Shaping a minibinder against a DUF424 domain-containing protein

The binder covered a surface built mostly from the target's beta strands, with a little helix and loop alongside. That surface mixes aromatic and aliphatic side chains with charged ones, including arginine, lysine and aspartate. The target was a DUF424 domain-containing protein, possibly just one domain of it, and the binder was 65 residues long. Every structure and outcome here came from a prediction model, with nothing measured in a lab.

Target sequence: MWSLRCQTSNKTYLGNFMEVHIKIYETPGDVLIAVCDEDILGKKFFFNDVIFEVKESFYKGERKNLEEIKPILERATILNLVGVETVKKCIEWGFIKKNNVIKVGKTVHARRRNRLFLLIKT

Starting binder: DEEIKLQYIQNELEKVGGKTAVDVISLHKGKVKVFFDDKSVMIADADKDPKKAVEKIKKEILKKQ

Predicted structure:
């Protein structure tokens, strides 16, 4: 989210600023980008019988406004996303589809390979 | 339930041979691709039993040290 003048909506938690952590893992053959909503970093959620932890060692990266990360995410061959706001925006931007999203307690998680992988699935 | 299995495997691969799994994705034919914090990757067979899958992957990580 932007400065005070930016709006996500009329709501104040917007408020204006939705910050995320973004971390890039460049590996042979893949660029993995991990993004999580700022407010859930380090928290644990239940996914049936399994704990999903938003581990700082994996997700804690550079803090950025959510609106600013779109061009960075275009470089990813794999996206690993956690958080309601991050996932919502990535759906809006077309990086992930609704059916790629799983509920993890009170938050959501999505994983995604690049668009070439999707074409193979159709 | 595949996502639950993948998350379990990832959780169990913390600090194994000096590296930690940062993501695990499903491939065809029961295989998984594991991404590590040192930017290495591995493809391994994932048993239907996630505990056995973890043990196989741990052995493979330690063998390559």
């Amino acid at each position: 989210m932007w400065s005070l003048r930016c709006q996500t909506s009329n709501k104040t938690y917007l408020g204006n600023f939705m910050e995320v952590h973004i971390k890039i893992y460049e590996t042979p053959g893949d660029v993995l980008i991990a993004v999580c909503d700022e407010d859930i970093l380090g928290k644990k959620f239940f996914f049936n019988d399994v704990i999903f932890e938003v581990k700082e060692s994996f997700y804690k990266g550079e803090r950025k406004n959510l609106e600013e990360i779109k061009p960075i995410l275009e470089r990813a061959t794999i996206l690993n996303l956690v958080g309601v706001e991050t996932v919502k925006k990535c759906i809006e931007w077309g990086f992930i589809k609704k059916n790629n999203v799983i509920k993890v307690g009170k938050t959501v998680h999505a994983r995604r390979r690049n668009r070439l992988f999707l074409l193979i699935k159709t | 339930d595949e996502e639950i299995k993948l998350q379990y495997i990832q959780n169990e691969l913390e600090k194994v041979g000096g590296k930690t799994a940062v993501d695990v994705i499903s491939l065809h034919k029961g295989k998984v691709k594991v991404f590590f914090d040192d930017k290495s990757v591995m493809i391994a067979d994932a048993d239907k039993d996630p505990k056995k899958a973890v043990e196989k992957i741990k052995k493979e990580i330690l063998k390559k040290q």

At the outset, the binder's first helix lay against the target's Phe47, Val50 and Phe52, while its strands covered the target's Tyr25, Thr27, Leu32 and Ile78. Each step mutated the binder and was compared with the working design, the best one up to that point.

The first step put arginine in place of Gln7 and tyrosine in place of Asn11, both in the first helix. The modelled interface deteriorated. Gln7 had rested against the target's Val50 and Phe52 and hydrogen-bonded to its Arg111, while Asn11 had bonded to the backbone of target Ile51. The variant could not be placed reliably, though arginine beside arginine suggests charge repulsion.

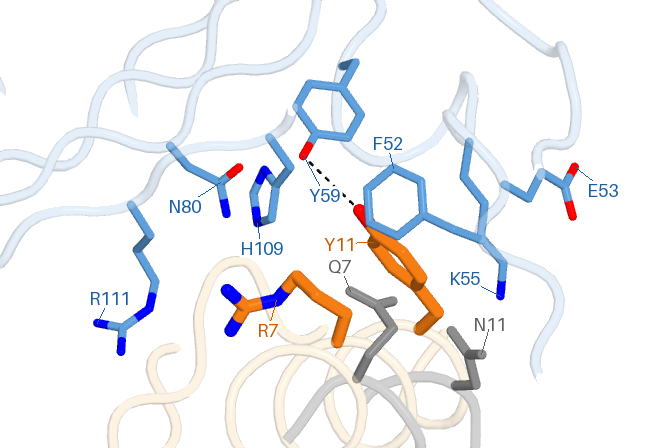
Arginine in place of Gln7 and tyrosine in place of Asn11 near target Phe52, Glu53 and Arg111, with old side chains gray, new ones orange and target residues blue. The close-ups each come from a single predicted structure, whose polar contacts are dashed; some don't hold up in repeat predictions, and the text doesn't count them.

Asparagine in place of Gln7, with methionine in place of Phe35 on the second strand, weakened predicted binding. Phe35 had covered the target's Asp30, Leu32 and Ile78. No dependable arrangement emerged, so either the shorter amide or the missing ring could have been responsible.

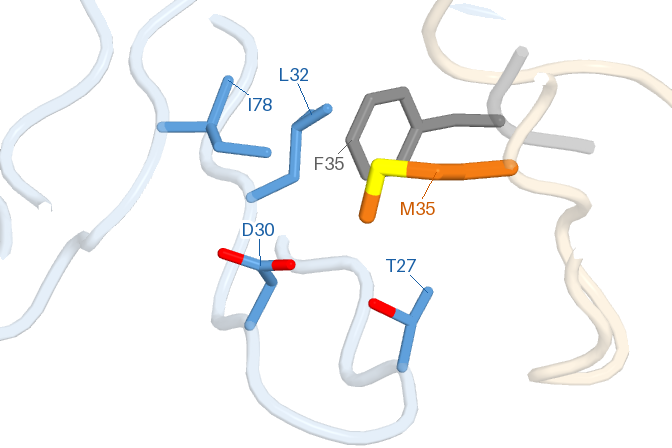
Methionine in place of Phe35, with target Asp30, Leu32 and Ile78.

Next came serine in place of Asp1, at the binder's tip, and glutamate in place of Asp23, on the first strand. The modelled interaction got stronger, and both entered the working design. The binder shifted, and Ser1 met the target's Phe47 and Ile102, where aspartate had found no stable partner. Glu23 kept the contact with target Leu32 and the salt bridge to Arg111, exchanging a hydrogen bond to Asn80 for contact with Ile78. Shedding a charge beside hydrophobic residues may have helped, but neither mutation was tested alone.

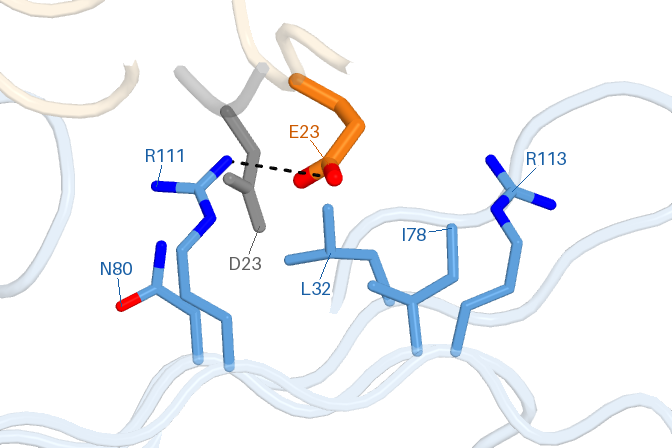
Glutamate in place of Asp23, with target Leu32, Ile78, Asn80 and Arg111.

Glutamate in place of Asp37, in a binder loop, left predicted binding about the same. Aspartate had lacked a consistent partner, and the longer acid hydrogen-bonded to the target's Ser57. The binder also moved, trading contacts along its first helix, which perhaps offset the new bond. The mutation was not kept.

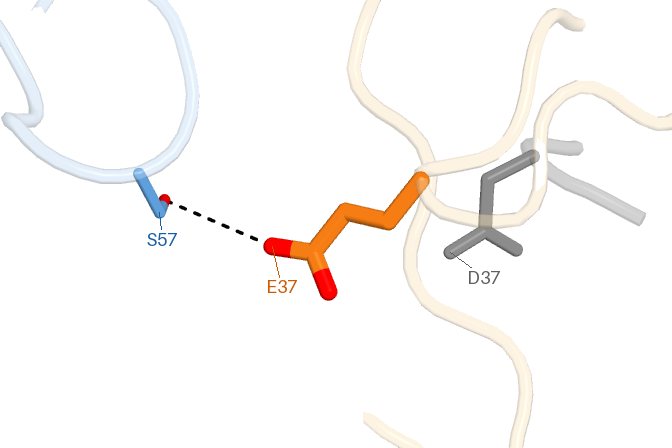
Glutamate in place of Asp37, with target Ser57.

The following step combined valine in place of Ile4 in the first helix, aspartate in place of Glu23, and threonine in place of Ile25 on the first strand. The modelled interface improved greatly, and all three were carried forward. Ile4 had touched the target's Phe47, Phe52, Ile102, Val104 and His109, whereas the smaller valine settled among Phe47, Val50 and Phe52. Asp23 formed salt bridges with both target Arg111 and Arg113. Thr25 hydrogen-bonded to Arg113, which isoleucine had only grazed, and so did the backbone of the binder's Val24. Offering the arginines more oxygen atoms plausibly helped, although the credit belongs to the set.

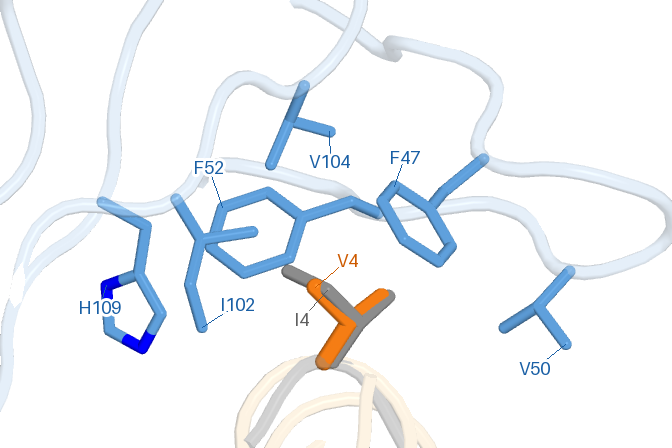
Valine in place of Ile4, with target Phe47, Val50, Phe52 and Ile102.

Arginine in place of Ser1, leucine in place of Tyr8 and threonine in place of Asn11 were together strongly disfavored by the calculation. Ser1 had touched the target's Phe47 and Ile102, and Tyr8, in the first helix, its Val50. Asn11 had hydrogen-bonded to the backbone of target Glu53, which a shorter, branched threonine might struggle to reach. The variant's position was too uncertain to check this.

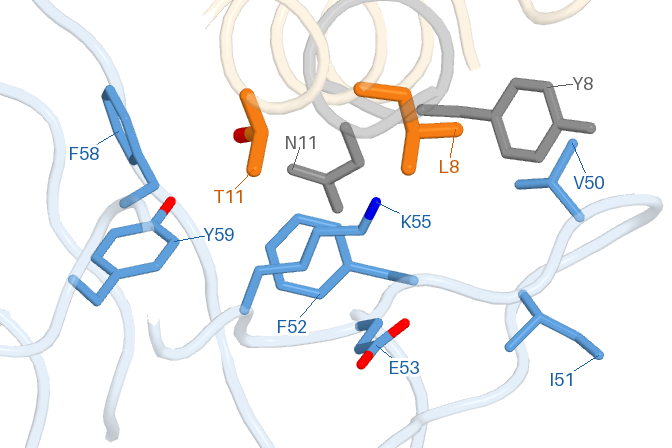
Threonine in place of Asn11 and leucine in place of Tyr8, with target Val50, Glu53 and Lys55.

With aspartate in place of Glu3, valine in place of Tyr8 and tyrosine in place of Gln10, all in the first helix, predicted binding was much weaker. Glu3 had formed salt bridges with the target's Arg111 and Arg113, Tyr8 had leaned on Val50, and Gln10 had been only a marginal contact. No trustworthy complex resulted. Aspartate has less reach than glutamate, and both it and valine are poor helix formers, which may have contributed.

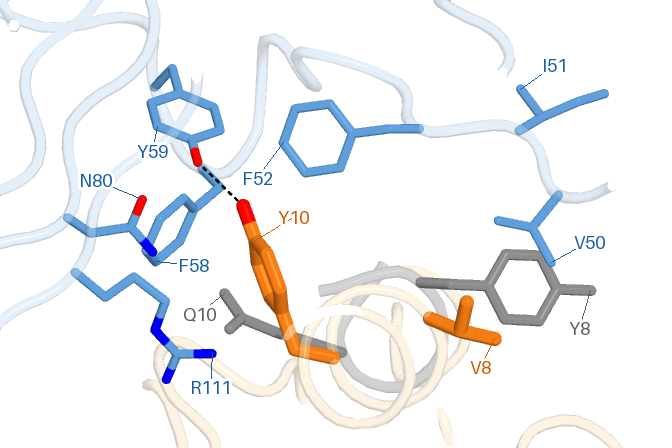
Tyrosine in place of Gln10 and valine in place of Tyr8, with target Val50, Phe58 and Arg111.

Glutamate in place of Asp37 was then tried on the updated working design, and the modelled interaction got weaker. The previously unengaged position again bonded to the target's Ser57. As the binder shifted, however, its Ser1 left target Phe47 and Ile102, and its Gln7 lost a bond to target Asn80. The contacts gained apparently did not compensate.

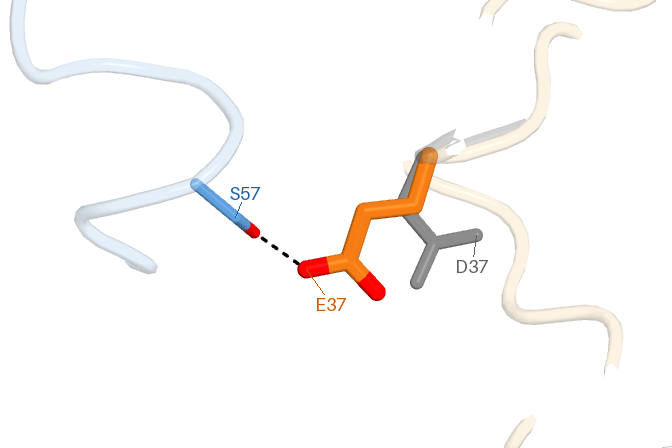
Glutamate in place of Asp37 beside target Ser57, with the old binder laid onto the new pose.

Valine in place of Glu14, in the loop after the first helix, made the modelled interface deteriorate sharply. Glutamate had made a salt bridge with the target's Lys55 and a hydrogen bond with Ser57. Valine touched Ser57 and Phe58 but could make neither polar interaction, and the binder's Ser1 lost its contacts too. As this was a lone mutation, it suggests that hydrophobic contact could not substitute for the acid.

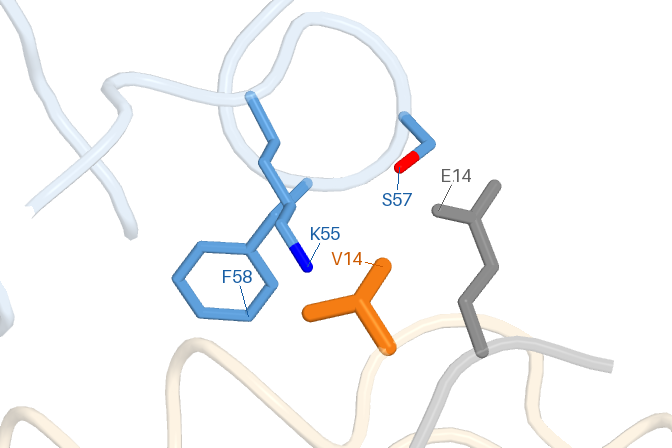
Valine in place of Glu14, with target Lys55, Ser57 and Phe58.

The calculation strongly disfavored tyrosine in place of Glu14. The binder had no convincing placement, so the ring's contacts are unknown. Tyrosine can hydrogen-bond but carries no charge, consistent with the target's Lys55 needing an acidic partner.

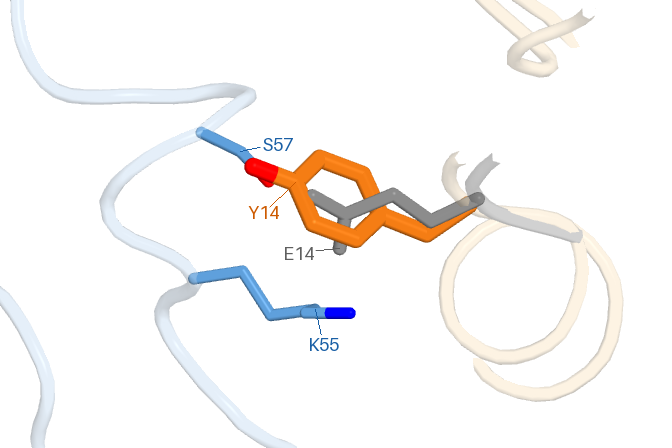
Tyrosine in place of Glu14 near target Lys55 and Ser57, with the variant laid onto the earlier design's pose.

Another step introduced isoleucine in place of Val4, aspartate in place of Gln7 and tryptophan in place of Asp23. Predicted binding became far weaker. The binder sat differently, with position 4 off the target's hydrophobic patch and position 7 no longer bonded to target Asn80 and Arg111. Trp23 lay against the target's Leu32, Phe58, Asn80 and Arg111 but could not reproduce aspartate's salt bridges. Its bulk may have displaced the helix, though the other mutations could have too.

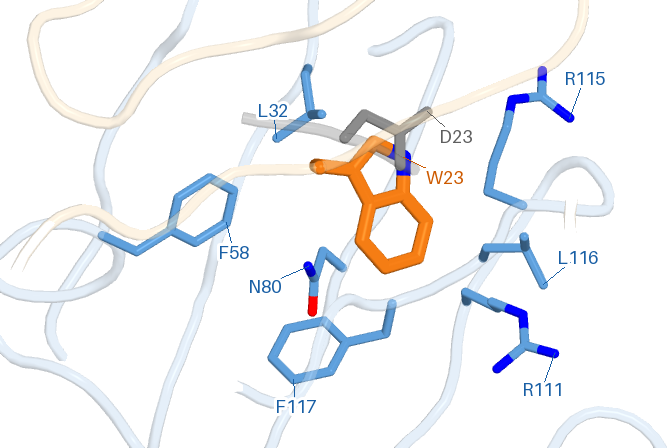
Tryptophan in place of Asp23, with target Leu32, Phe58, Asn80 and Arg111.

Alanine in place of Glu14, paired with arginine in place of Lys39 on the third strand, left the modelled interaction much weaker. Lys39 had lain against the target's Thr27 and Pro28, and the variant's binding mode was unresolved. Losing the salt bridge to target Lys55 would fit the earlier results, leaving arginine's own effect unknown.

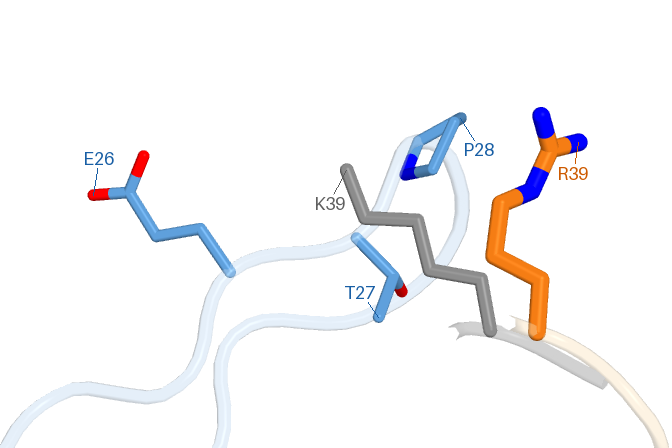
Arginine in place of Lys39 near target Thr27 and Pro28, with the variant laid onto the earlier design's pose.

Methionine in place of Ser1, phenylalanine in place of Val4 and glutamate in place of Asp23 came next, and the modelled interface deteriorated badly. Met1 lost serine's contacts, while Phe4 touched the same target residues as valine. Glu23 lay against target Leu32 and Ile78 without the salt bridges to Arg111 and Arg113, and the binder's Val24 lost its backbone bond to Arg113. Glutamate had been part of an earlier gain, so its fit probably depended on the surrounding residues.

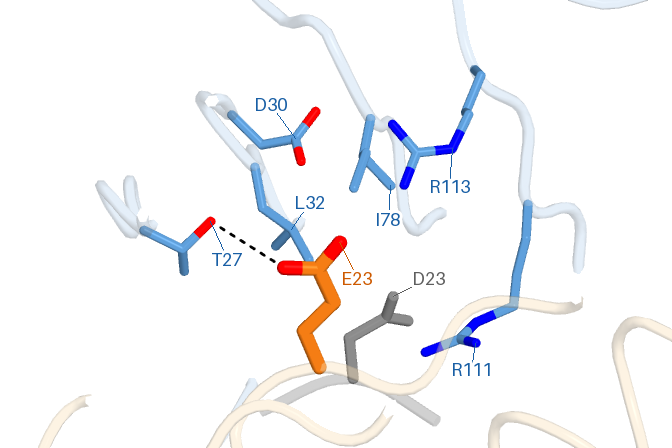
Glutamate in place of Asp23, with target Leu32, Ile78, Arg111 and Arg113.

Leucine in place of Val4 and histidine in place of Thr25 gave far weaker predicted binding. Leucine left the target's Val50 and reached Ile102 and Val104, much as isoleucine once had. Histidine preserved threonine's hydrogen bond to target Arg113. The contacts do not explain so large a drop.

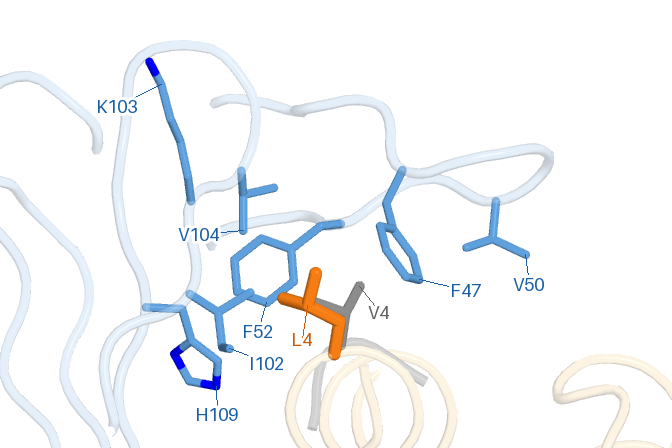
Leucine in place of Val4, with target Phe47, Val50, Ile102 and Val104.

Phenylalanine in place of Tyr8, together with isoleucine in place of Lys39, was heavily disfavored by the calculation. Position 8 now only brushed the target's Val50, and position 39 drew back from its Thr27 and Pro28. The binder's Glu3 also lost its salt bridge to target Arg111. This suggests a general loosening, which cannot be pinned on either mutation.

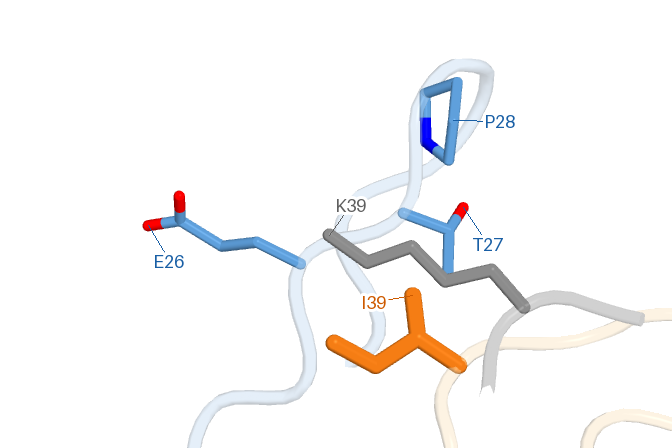
Isoleucine in place of Lys39, with target Glu26, Thr27 and Pro28.

Then came histidine in place of Leu6 in the first helix, tyrosine in place of Val22 on the first strand, and glycine in place of Lys39. The modelled interaction got stronger, and the working design took all three. Val22 had touched the target's Tyr25, whereas tyrosine spread across Leu32 and Ile78 and hydrogen-bonded to Thr27 and Asp30. His6, like leucine, hardly met the target, and Gly39 gave up most of lysine's contact. A ring with a polar tip suits such a mixed patch, making Tyr22 a plausible but unproven source of the gain.

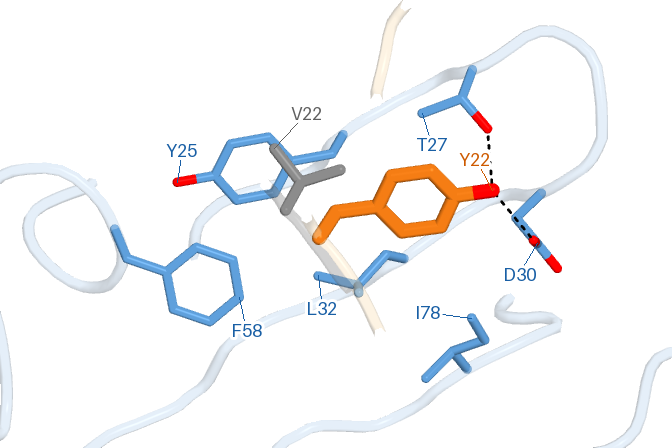
Tyrosine in place of Val22, with target Tyr25, Thr27, Asp30, Leu32 and Ile78.

With phenylalanine in place of Asp37, the modelled interface deteriorated severely. Aspartate had merely skimmed the target's Thr27 and Pro28, and the variant could not be positioned with confidence. The contacts offer no explanation, though a large hydrophobic ring may suit this binder loop poorly.

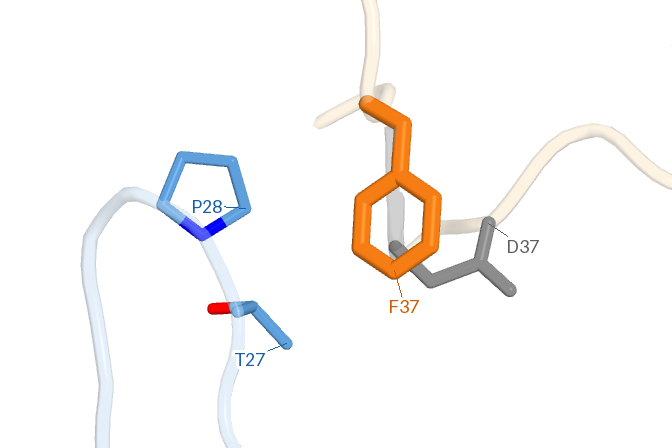
Phenylalanine in place of Asp37 near target Thr27 and Pro28, with the variant laid onto the earlier design's pose.

Glutamate in place of Asp37 returned, and predicted binding was stronger, so it joined the working design. The side chain now rested against the target's Tyr25, rather than bonding to Ser57 as in its earlier appearances. The binder's position 22 had previously touched Tyr25, so its move elsewhere may have opened room for the longer acid.

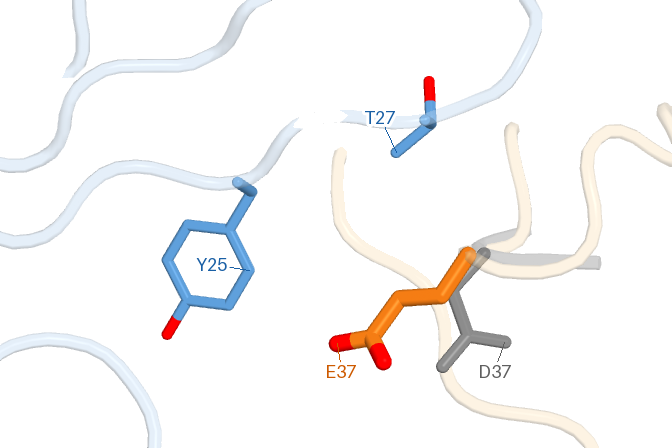
Glutamate in place of Asp37, with target Tyr25 and Thr27.

Aspartate in place of Glu3, isoleucine in place of Glu14 and serine in place of Phe35 made the modelled interaction far weaker. The glutamates had paired with the target's Arg111 and Lys55, respectively, while Phe35 had by now only slight contact with its Asp30. No reliable complex was predicted, but removing the acid at position 14 again coincided with a large loss.

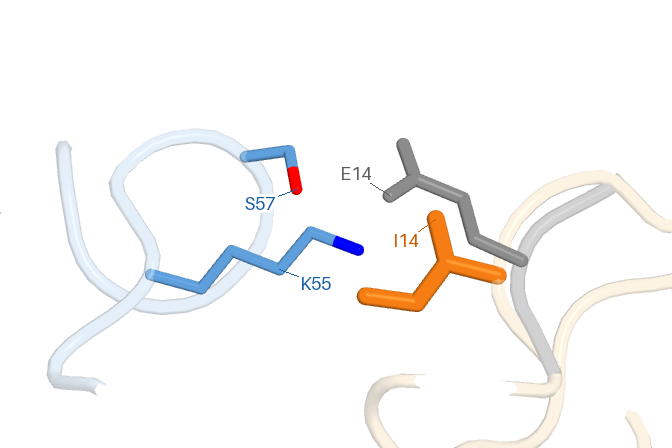
Isoleucine in place of Glu14 near target Lys55 and Ser57, with the variant laid onto the earlier design's pose.

The best design overall was the one that gained Glu37. It differed from the start by Ser1, Val4, His6, Tyr22, Thr25, Glu37 and Gly39, with position 23 back at aspartate. Its predicted binding was far stronger than the starting binder's, and its interface was modelled with confidence.

Final binder: SEEVKHQYIQNELEKVGGKTAYDVTSLHKGKVKVFFEDGSVMIADADKDPKKAVEKIKKEILKKQ

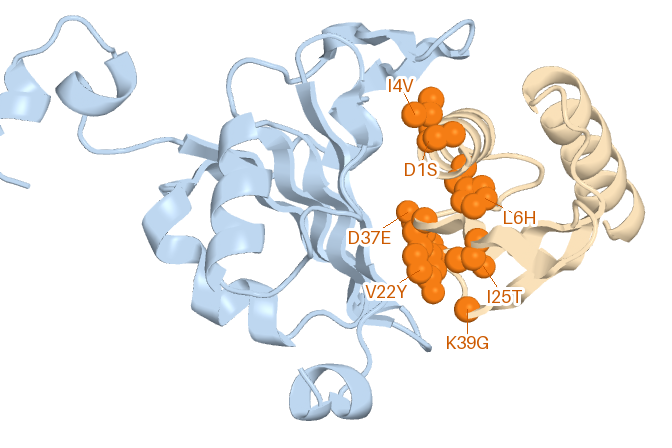
The whole final complex, with the target pale blue, the binder pale orange and the side chains that differ from the start as orange spheres.

For this target, the predictions favor acids facing its positive charges: binder Glu14 against target Lys55, Glu3 against Arg111, and Asp23 against Arg111 and Arg113. Glu14 has the firmest support, because single mutations isolated it. They also favor a small hydrophobic residue at binder position 4 for the target's Phe47, Val50 and Phe52, with Tyr8 alongside, and amides at positions 7 and 11 to bond with the target's Asn80 and the backbone of its Glu53. Tyrosine at position 22 suits the mixed patch of target Thr27, Asp30, Leu32 and Ile78. These preferences rest on combined mutations and are less certain.

The calculations argue against uncharged residues at position 14 and phenylalanine at 37 and, more tentatively, against larger side chains at 4 or bulk at 23. Glutamate at 37 was favored only when it reached the target's Tyr25, so its predicted value depends on the rest of the binder.